# A nanobody against phosphoribosylpyrophosphate synthetase

The surface this nanobody covers on phosphoribosylpyrophosphate synthetase from *Owenweeksia hongkongensis* comprises strands, adjoining loops and part of a helix. It offers acidic side chains, amides and accessible backbone groups. All structures here are predictions, and every outcome is computed from them rather than measured.

Target: MKLDPPRHDPYSTLEQTKRLLEEKGYTNCFQLSSDGDHIEDKNGHQFGINDVALNGTYRFVNKDNEAEYEVLYALSTNTGVDGFLQDGFGKNSSESINNFLQRVENQEQPR

Starting nanobody: EVQLVESGGGVVQPGGSLRLSCVASRILVRYRLMAWYRQTPGNQRDWLATINRVGSTYYADSVKGRFTVSRDNAKNTVYLQMNSLRPEDTALYYCRDPNRNYWGQGTLVTVSS

In silico complex, binder last:
């Protein structure tokens, strides 16, 4: 059967959502590379903006500080590797992640 | 709404060839990562081949050298050319647009003597 990423439930925890994504085949944990132009798997395989697709965005509110929340991005790659990228919204690295993903999304639309 | 329609499946003998087509509507294939998968009963869908946003192609080891993915932007179509088919290639073949997680309905390929 085709497995879609789960629909966002704003009351689910980050850990519950990770488990649901893993059940749907999103089993890889990506990180943004230091150059900001690639995502990497744990083995160092890199995927640039032309090789990545964004499937879903899941936001989780920090109950102790509502101005802070974490974001989980469901991603697909050119080699059929599906996974997620975690970002703490409002934390130091989130601007680089947002820049990368904006470039991924911009490739989907003609001028 | 977006639709992906696969065709070209059928029954073929070992060593034979087929070309699958995936016609897209309401999206342009030229701007998208487009991929082929297959599924056998009781198993998950296996990734086979991808053509990326700039036309580079990628293949799973199990099909490299036998399968070729391509696209015709004028016809808004992605192809999978399958050569040297084996009985283990028998499966339901799917076209995928990962950008919005769109899948076709599949086209059946049967390789048997």
């Amino acid at each position: 059967m085709k497995l879609d990423p789960p629909r966002h439930d704003p009351y689910s925890t980050l850990e519950q959502t990770k488990r649901l994504l893993e059940e749907k085949g999103y089993t890889n944990c990506f990180q943004l590379s230091s150059d900001g132009d690639h995502i990497e798997d744990k083995n160092g395989h890199q995927f640039g903006i032309n090789d990545v697709a964004l499937n879903g965005t899941y936001r989780f509110v920090n109950k102790d500080n509502e101005a802070e929340y974490e974001v989980l991005y469901a991603l697909s790659t050119n080699t059929g590797v599906d996974g997620f990228l975690q970002d703490g919204f409002g934390k130091n690295s989130s601007e680089s992640i947002n820049n990368f993903l904006q470039r991924v999304e911009n490739q989907e639309q003609p001028r | 709404e977006v639709q992906l329609v696969e065709s070209g499946g059928g029954v073929v003998q070992p060593g034979g060839s087929l070309r699958l087509s995936c016609v897209a509507s309401r999206i342009l294939v030229r701007y998208r990562l487009m991929a082929w998968y297959r599924q056998t009963p009781g198993n998950q869908r296996d990734w086979l081949a991808t053509i990326n946003r700039v036309g580079s192609t990628y293949y799973a080891d199990s099909v490299k050298g036998r399968f070729t993915v391509s696209r015709d932007n004028a016809k808004n179509t992605v192809y999978l050319q399958m050569n040297s088919l084996r009985p283990e290639d028998t499966a339901l073949y799917y076209c995928r647009d990962p950008n919005r997680n769109y899948w076709g309905q599949g086209t059946l390929v049967t390789v048997s003597s």

Numbering is sequential along each chain and follows no antibody scheme. Every replacement is in the binder, and each mutant is compared with the working design, the best so far.

## 1. p.Asn99Asp

The CDR3 replacement p.Asn99Asp is far inferior by the score. Asn99 rests against target Ala53 and Glu108, whereas the mutant has no reliable predicted placement. A carboxylate beside Glu108 plausibly causes repulsion.

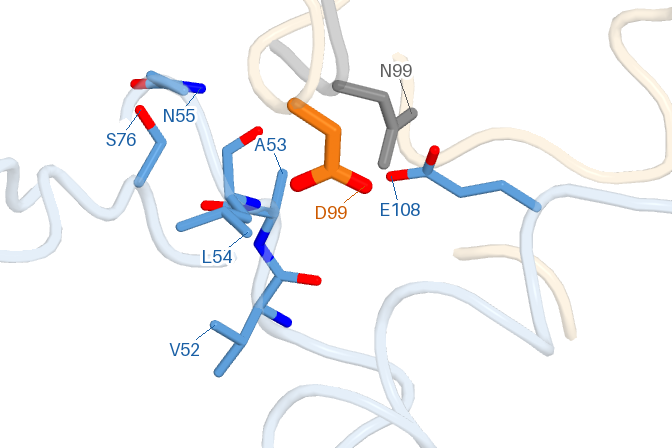
p.Asn99Asp overlaid on the earlier pose near target Ala53 and Glu108, with the old side chain gray, the new orange and target residues blue. Here and below, any dashes link polar atoms that lie close in one sampled model; the text goes by what most predictions agree on, which may be fewer bonds.

## 2. p.Arg53Leu and p.Asn101Leu

Together, p.Arg53Leu in CDR2 and p.Asn101Leu in CDR3 give a much inferior mutant, which cannot be docked with confidence. Arg53 forms a salt bridge with target Glu108 and hydrogen bonds to the backbone of Ile49 and Val52, while Asn101 bonds to target Asp4. Leucine's side chain can do none of this, though either loss could be responsible.

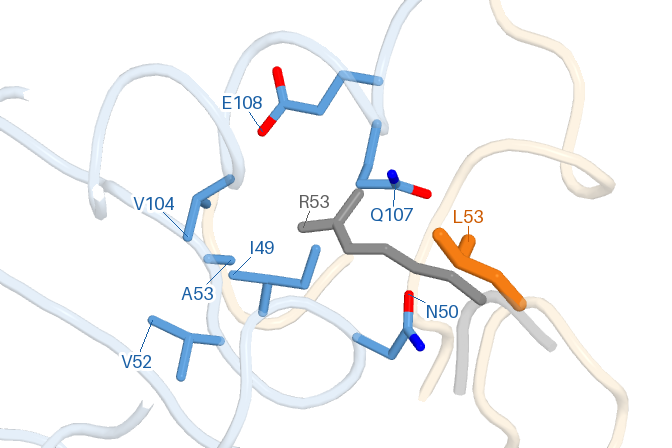
p.Arg53Leu overlaid on the earlier pose, with target Ile49, Val52 and Glu108.

## 3. p.Tyr31Phe

By the score, p.Tyr31Phe in CDR1 is inferior. Both rings only graze target Gln107, although binder Val54 loses contact with target Asn50. The contacts do not explain why the hydroxyl matters.

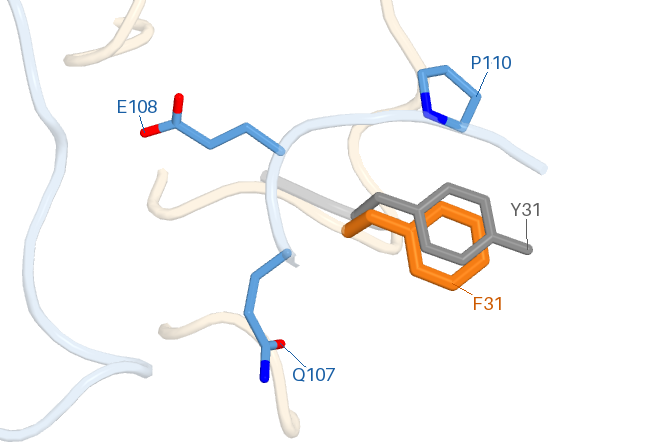
p.Tyr31Phe with target Gln107, Glu108 and Pro110.

## 4. p.Leu33Trp and p.Tyr102Leu

Combining p.Leu33Trp in CDR1 with p.Tyr102Leu in CDR3 is markedly inferior and leaves the binding mode uncertain. Leu33 nestles among target Asp51, Val52, Thr77 and Asn78, where an indole may not fit. Tyr102 has no persistent target contact, but its replacement could also contribute.

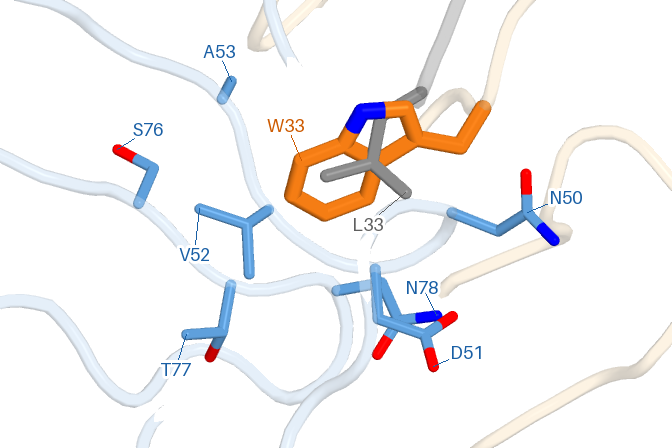
p.Leu33Trp with target Asp51, Val52, Thr77 and Asn78.

## 5. p.Arg32Thr and p.Arg53Trp

The mutant carrying p.Arg32Thr in CDR1 and p.Arg53Trp is inferior by a wide margin. No dependable complex emerges. Arg32 merely brushes target Glu108, while Arg53 pairs with it, so removing both positive charges probably suits this acidic site poorly.

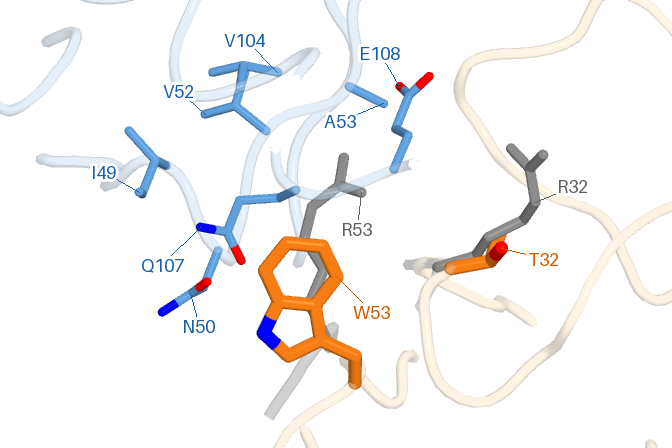
p.Arg53Trp and p.Arg32Thr overlaid on the earlier pose, with target Ile49, Val52 and Glu108.

## 6. p.Arg53Lys and p.Pro98Ala

With p.Arg53Lys and the CDR3 replacement p.Pro98Ala, the mutant is superior by the score and becomes the working design. Lys53 keeps the salt bridge to target Glu108 and the bonds to the Ile49 and Val52 backbone, and adds one to the backbone of Val104. Its compact ammonium group may fit well among these carbonyls. Ala98 retains proline's backbone bond to target Asn55. This pairing cannot apportion the credit.

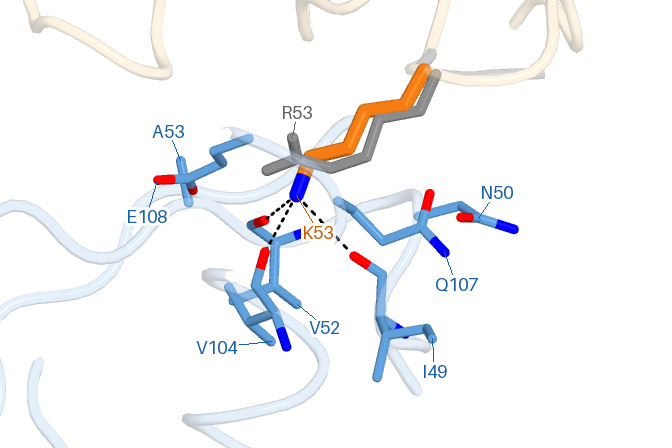
p.Arg53Lys with target Ile49, Val52, Val104 and Glu108.

## 7. p.Ala98Trp and p.Asn101Tyr

Introducing p.Ala98Trp with p.Asn101Tyr proves greatly inferior. Trp98 gives up the bond to target Asn55 and lies against Ser76, Thr77, Asn78 and Gly80. Asn101 now bonds to the backbone of target Leu3; Tyr101 instead meets Asp4 and Asn55, bonding to the latter's backbone. The two large rings may displace CDR3.

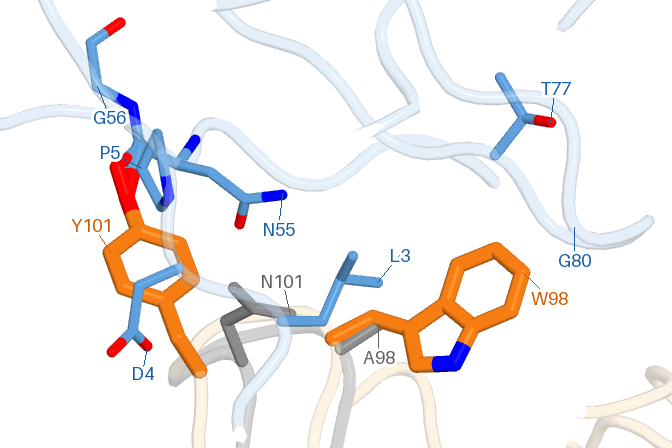
p.Asn101Tyr and p.Ala98Trp with target Asp4, Asn55, Thr77 and Gly80.

## 8. p.Asn99Thr

The score rates p.Asn99Thr superior, and it is carried forward. Threonine stays against target Glu108 but lacks asparagine's contact with Ala53 and the hydrogen bond it makes to Glu108 in the working design. Meanwhile, binder Lys53 gains a backbone-to-backbone bond with target Asn50. A compact, neutral residue may let the neighbouring loop settle more closely.

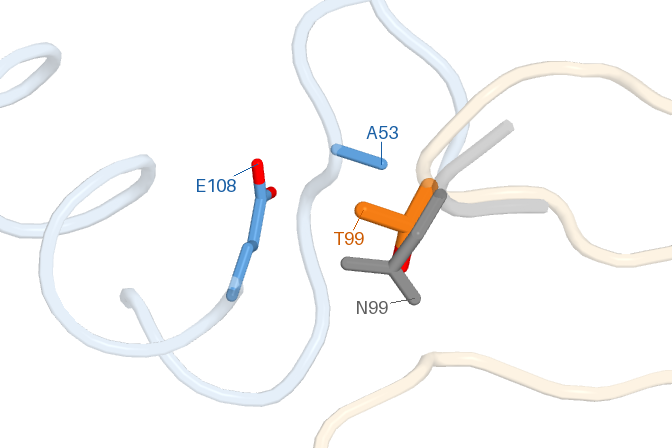
p.Asn99Thr with target Ala53 and Glu108.

## 9. p.Leu33Met

The p.Leu33Met mutant is about level by the score, so leucine stays. Methionine touches the same target residues, suggesting that either medium-sized hydrophobic chain fits. A new bond from the Ala98 backbone to target Ser76 may offset losing Arg96's bond to Ser76 and Lys53's backbone bond to Asn50.

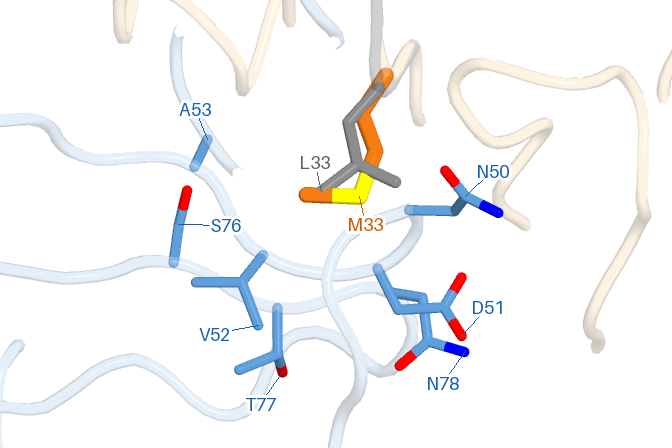
p.Leu33Met with target Asp51, Val52, Thr77 and Asn78.

## 10. p.Asn101Asp

Little changes by the score with p.Asn101Asp, which is not retained. Asn101 bonds to the target's Leu3 backbone and touches Asn55; aspartate bonds to Tyr26 instead. An alternative partner apparently accommodates the charge here.

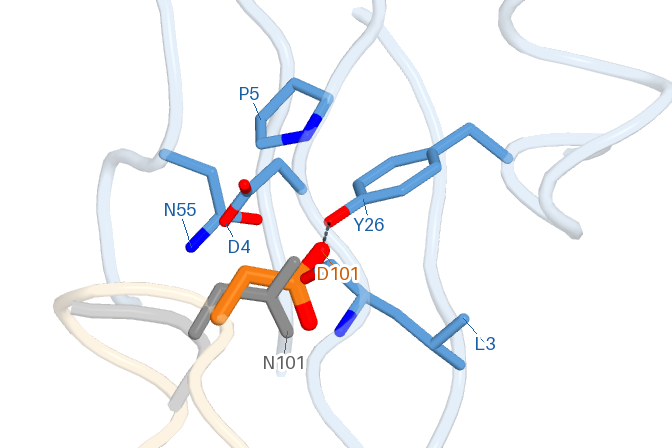
p.Asn101Asp with target Leu3, Tyr26 and Asn55.

## 11. p.Val54Tyr

In CDR2, p.Val54Tyr is inferior to the working design. Either side chain leans on target Asn50, but neighbouring Lys53 exchanges its bonds to the Ile49 and Asn50 backbone for bonds to Gln107. Binder Leu33 also loses contact with target Val52. The ring seems to shift an otherwise well-seated loop.

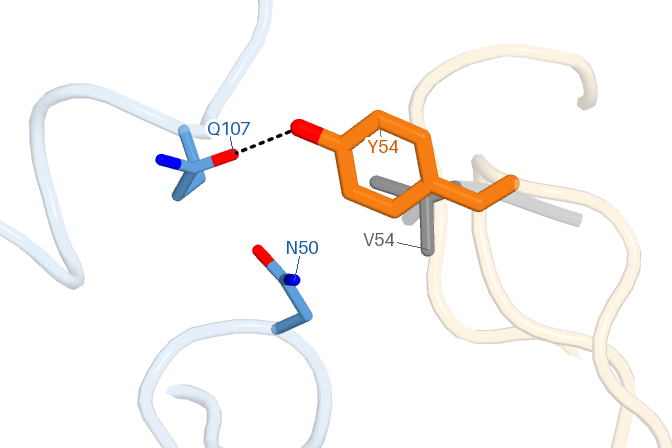
p.Val54Tyr with target Asn50 and Gln107.

## 12. p.Arg30Ser and p.Arg100Thr

Pairing p.Arg30Ser in CDR1 with p.Arg100Thr in CDR3 yields a superior mutant, and both enter the working design. Neither arginine holds a steady target contact; Ser30 likewise has none, and Thr100 just skims target Lys2. However, binder Tyr31 now packs against target Glu108, and Thr99 gains a hydrogen bond to it. The benefit appears indirect and cannot be assigned to either replacement alone.

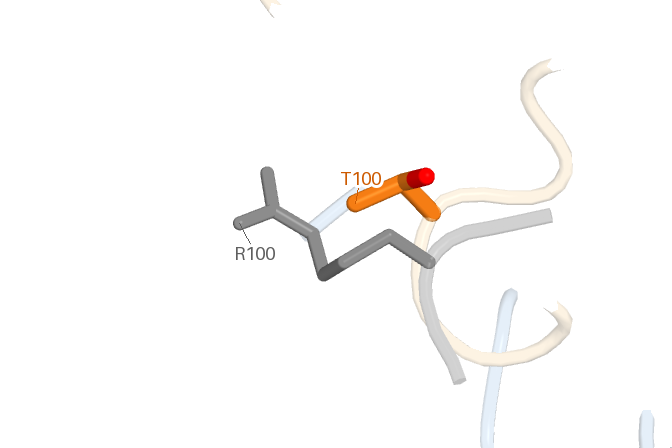
p.Arg100Thr, with no target residue near enough to be drawn.

## 13. p.Asn101Tyr

On its own, p.Asn101Tyr is inferior by the score. Asn101 at this stage bonds to target Tyr26 and touches Asn55. Tyrosine spreads over Asp4, Pro5 and Asn55 without that bond, and binder Tyr58 gains contact with target Asp51. The added packing evidently does not make up for losing a small polar partner.

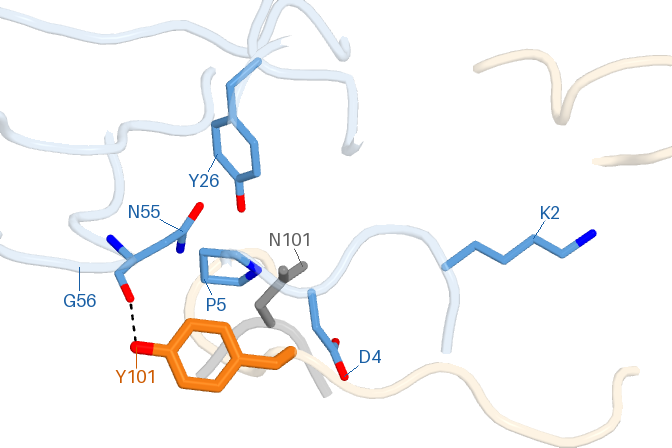
p.Asn101Tyr with target Asp4, Pro5, Tyr26 and Asn55.

## 14. p.Thr50Leu and p.Thr100Tyr

A strongly inferior mutant results from p.Thr50Leu in CDR2 plus p.Thr100Tyr. Leu50 still touches target Asn78 but has no hydroxyl to bond to its backbone, and Tyr100 finds no lasting partner. Binder Leu33 loses contact with Asn78, and Thr99 its bond to Glu108. The missing hydroxyl is a plausible cause, though it is not tested separately.

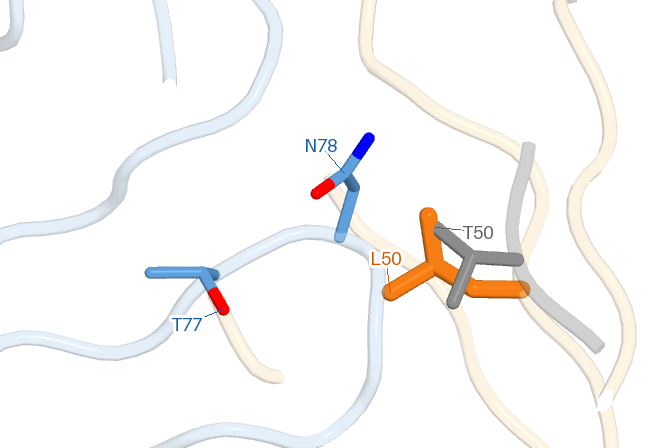
p.Thr50Leu with target Thr77 and Asn78.

## 15. p.Asn52Lys

The score places p.Asn52Lys, in CDR2, as far inferior. Asn52 sits against target Asn50 and bonds to Asp51, whereas the mutant's position on the target is unresolved. Despite its complementary charge, lysine is probably too long for this spot.

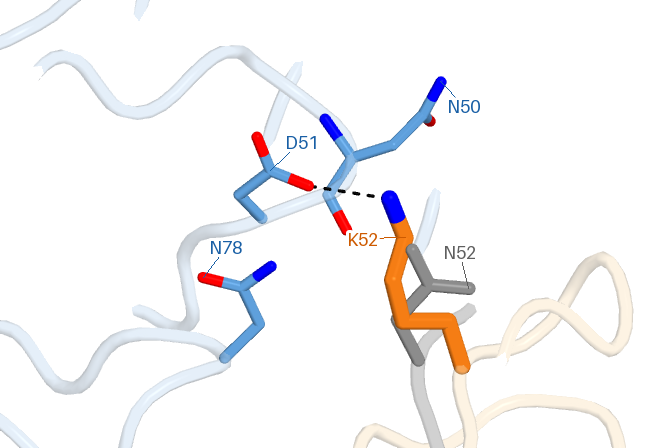
p.Asn52Lys with target Asn50, Asp51 and Asn78.

## 16. p.Lys53Arg

The reversion p.Lys53Arg is inferior by the score. Arginine keeps the salt bridge to target Glu108 and bonds to the backbone of Ile49, Asn50 and Val52. It loses the Val104 bond and the backbone-to-backbone link with Asn50, although binder Thr99 gains a backbone bond to target Asn55. This isolated comparison favors lysine, suggesting that shape matters alongside charge.

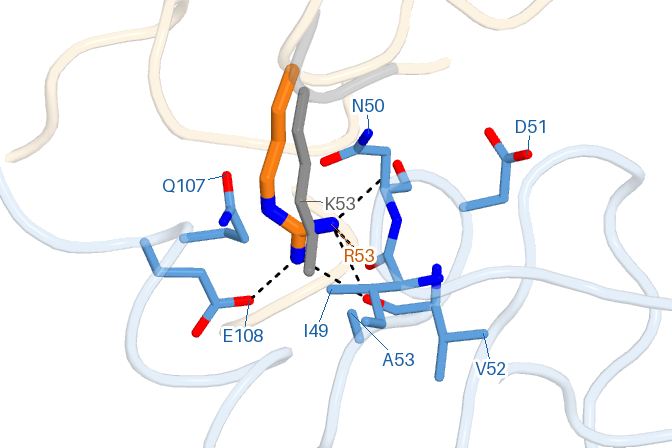
p.Lys53Arg with target Ile49, Asn50, Val52 and Glu108.

## The final design

The best design is mutant 12, which carries p.Arg30Ser, p.Arg53Lys, p.Pro98Ala, p.Asn99Thr and p.Arg100Thr. It is far superior to the start by the score, and its interface is predicted with confidence.

Final nanobody: EVQLVESGGGVVQPGGSLRLSCVASRILVSYRLMAWYRQTPGNQRDWLATINKVGSTYYADSVKGRFTVSRDNAKNTVYLQMNSLRPEDTALYYCRDATTNYWGQGTLVTVSS

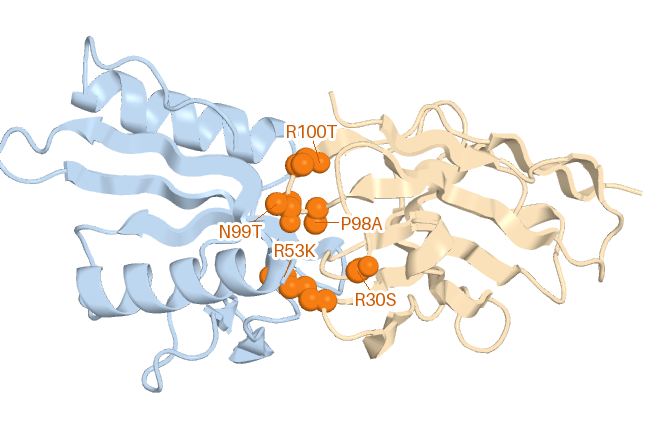
The final complex, with the target pale blue, the binder pale orange and side chains that differ from the start as orange spheres.

## What the target wants

The predictions favor a lysine at binder position 53, pairing with target Glu108 and bonding to the backbone of Ile49, Val52 and Val104. Neutral Thr99 and Tyr31 also engage Glu108. Beside this site, short polar Asn52 and Thr50 bond to target Asp51 and the Asn78 backbone, while leucine or methionine supplies the packing at position 33.

In CDR3, Arg96 pairs with target Asp82, the Ala98 backbone bonds to Asn55, and asparagine or aspartate at 101 reaches Tyr26. Binder Trp47 and Tyr58 cover the target's Asn78–Gly80 stretch. Arg96 and these two rings are never varied.

The predictions disfavor aspartate at 99, lysine at 52, phenylalanine at 31 and tyrosine at 54 or 101. Tryptophan at 33 or 98 and hydrophobic residues at 50 or 53 also look unsuitable, though that evidence comes only from paired replacements.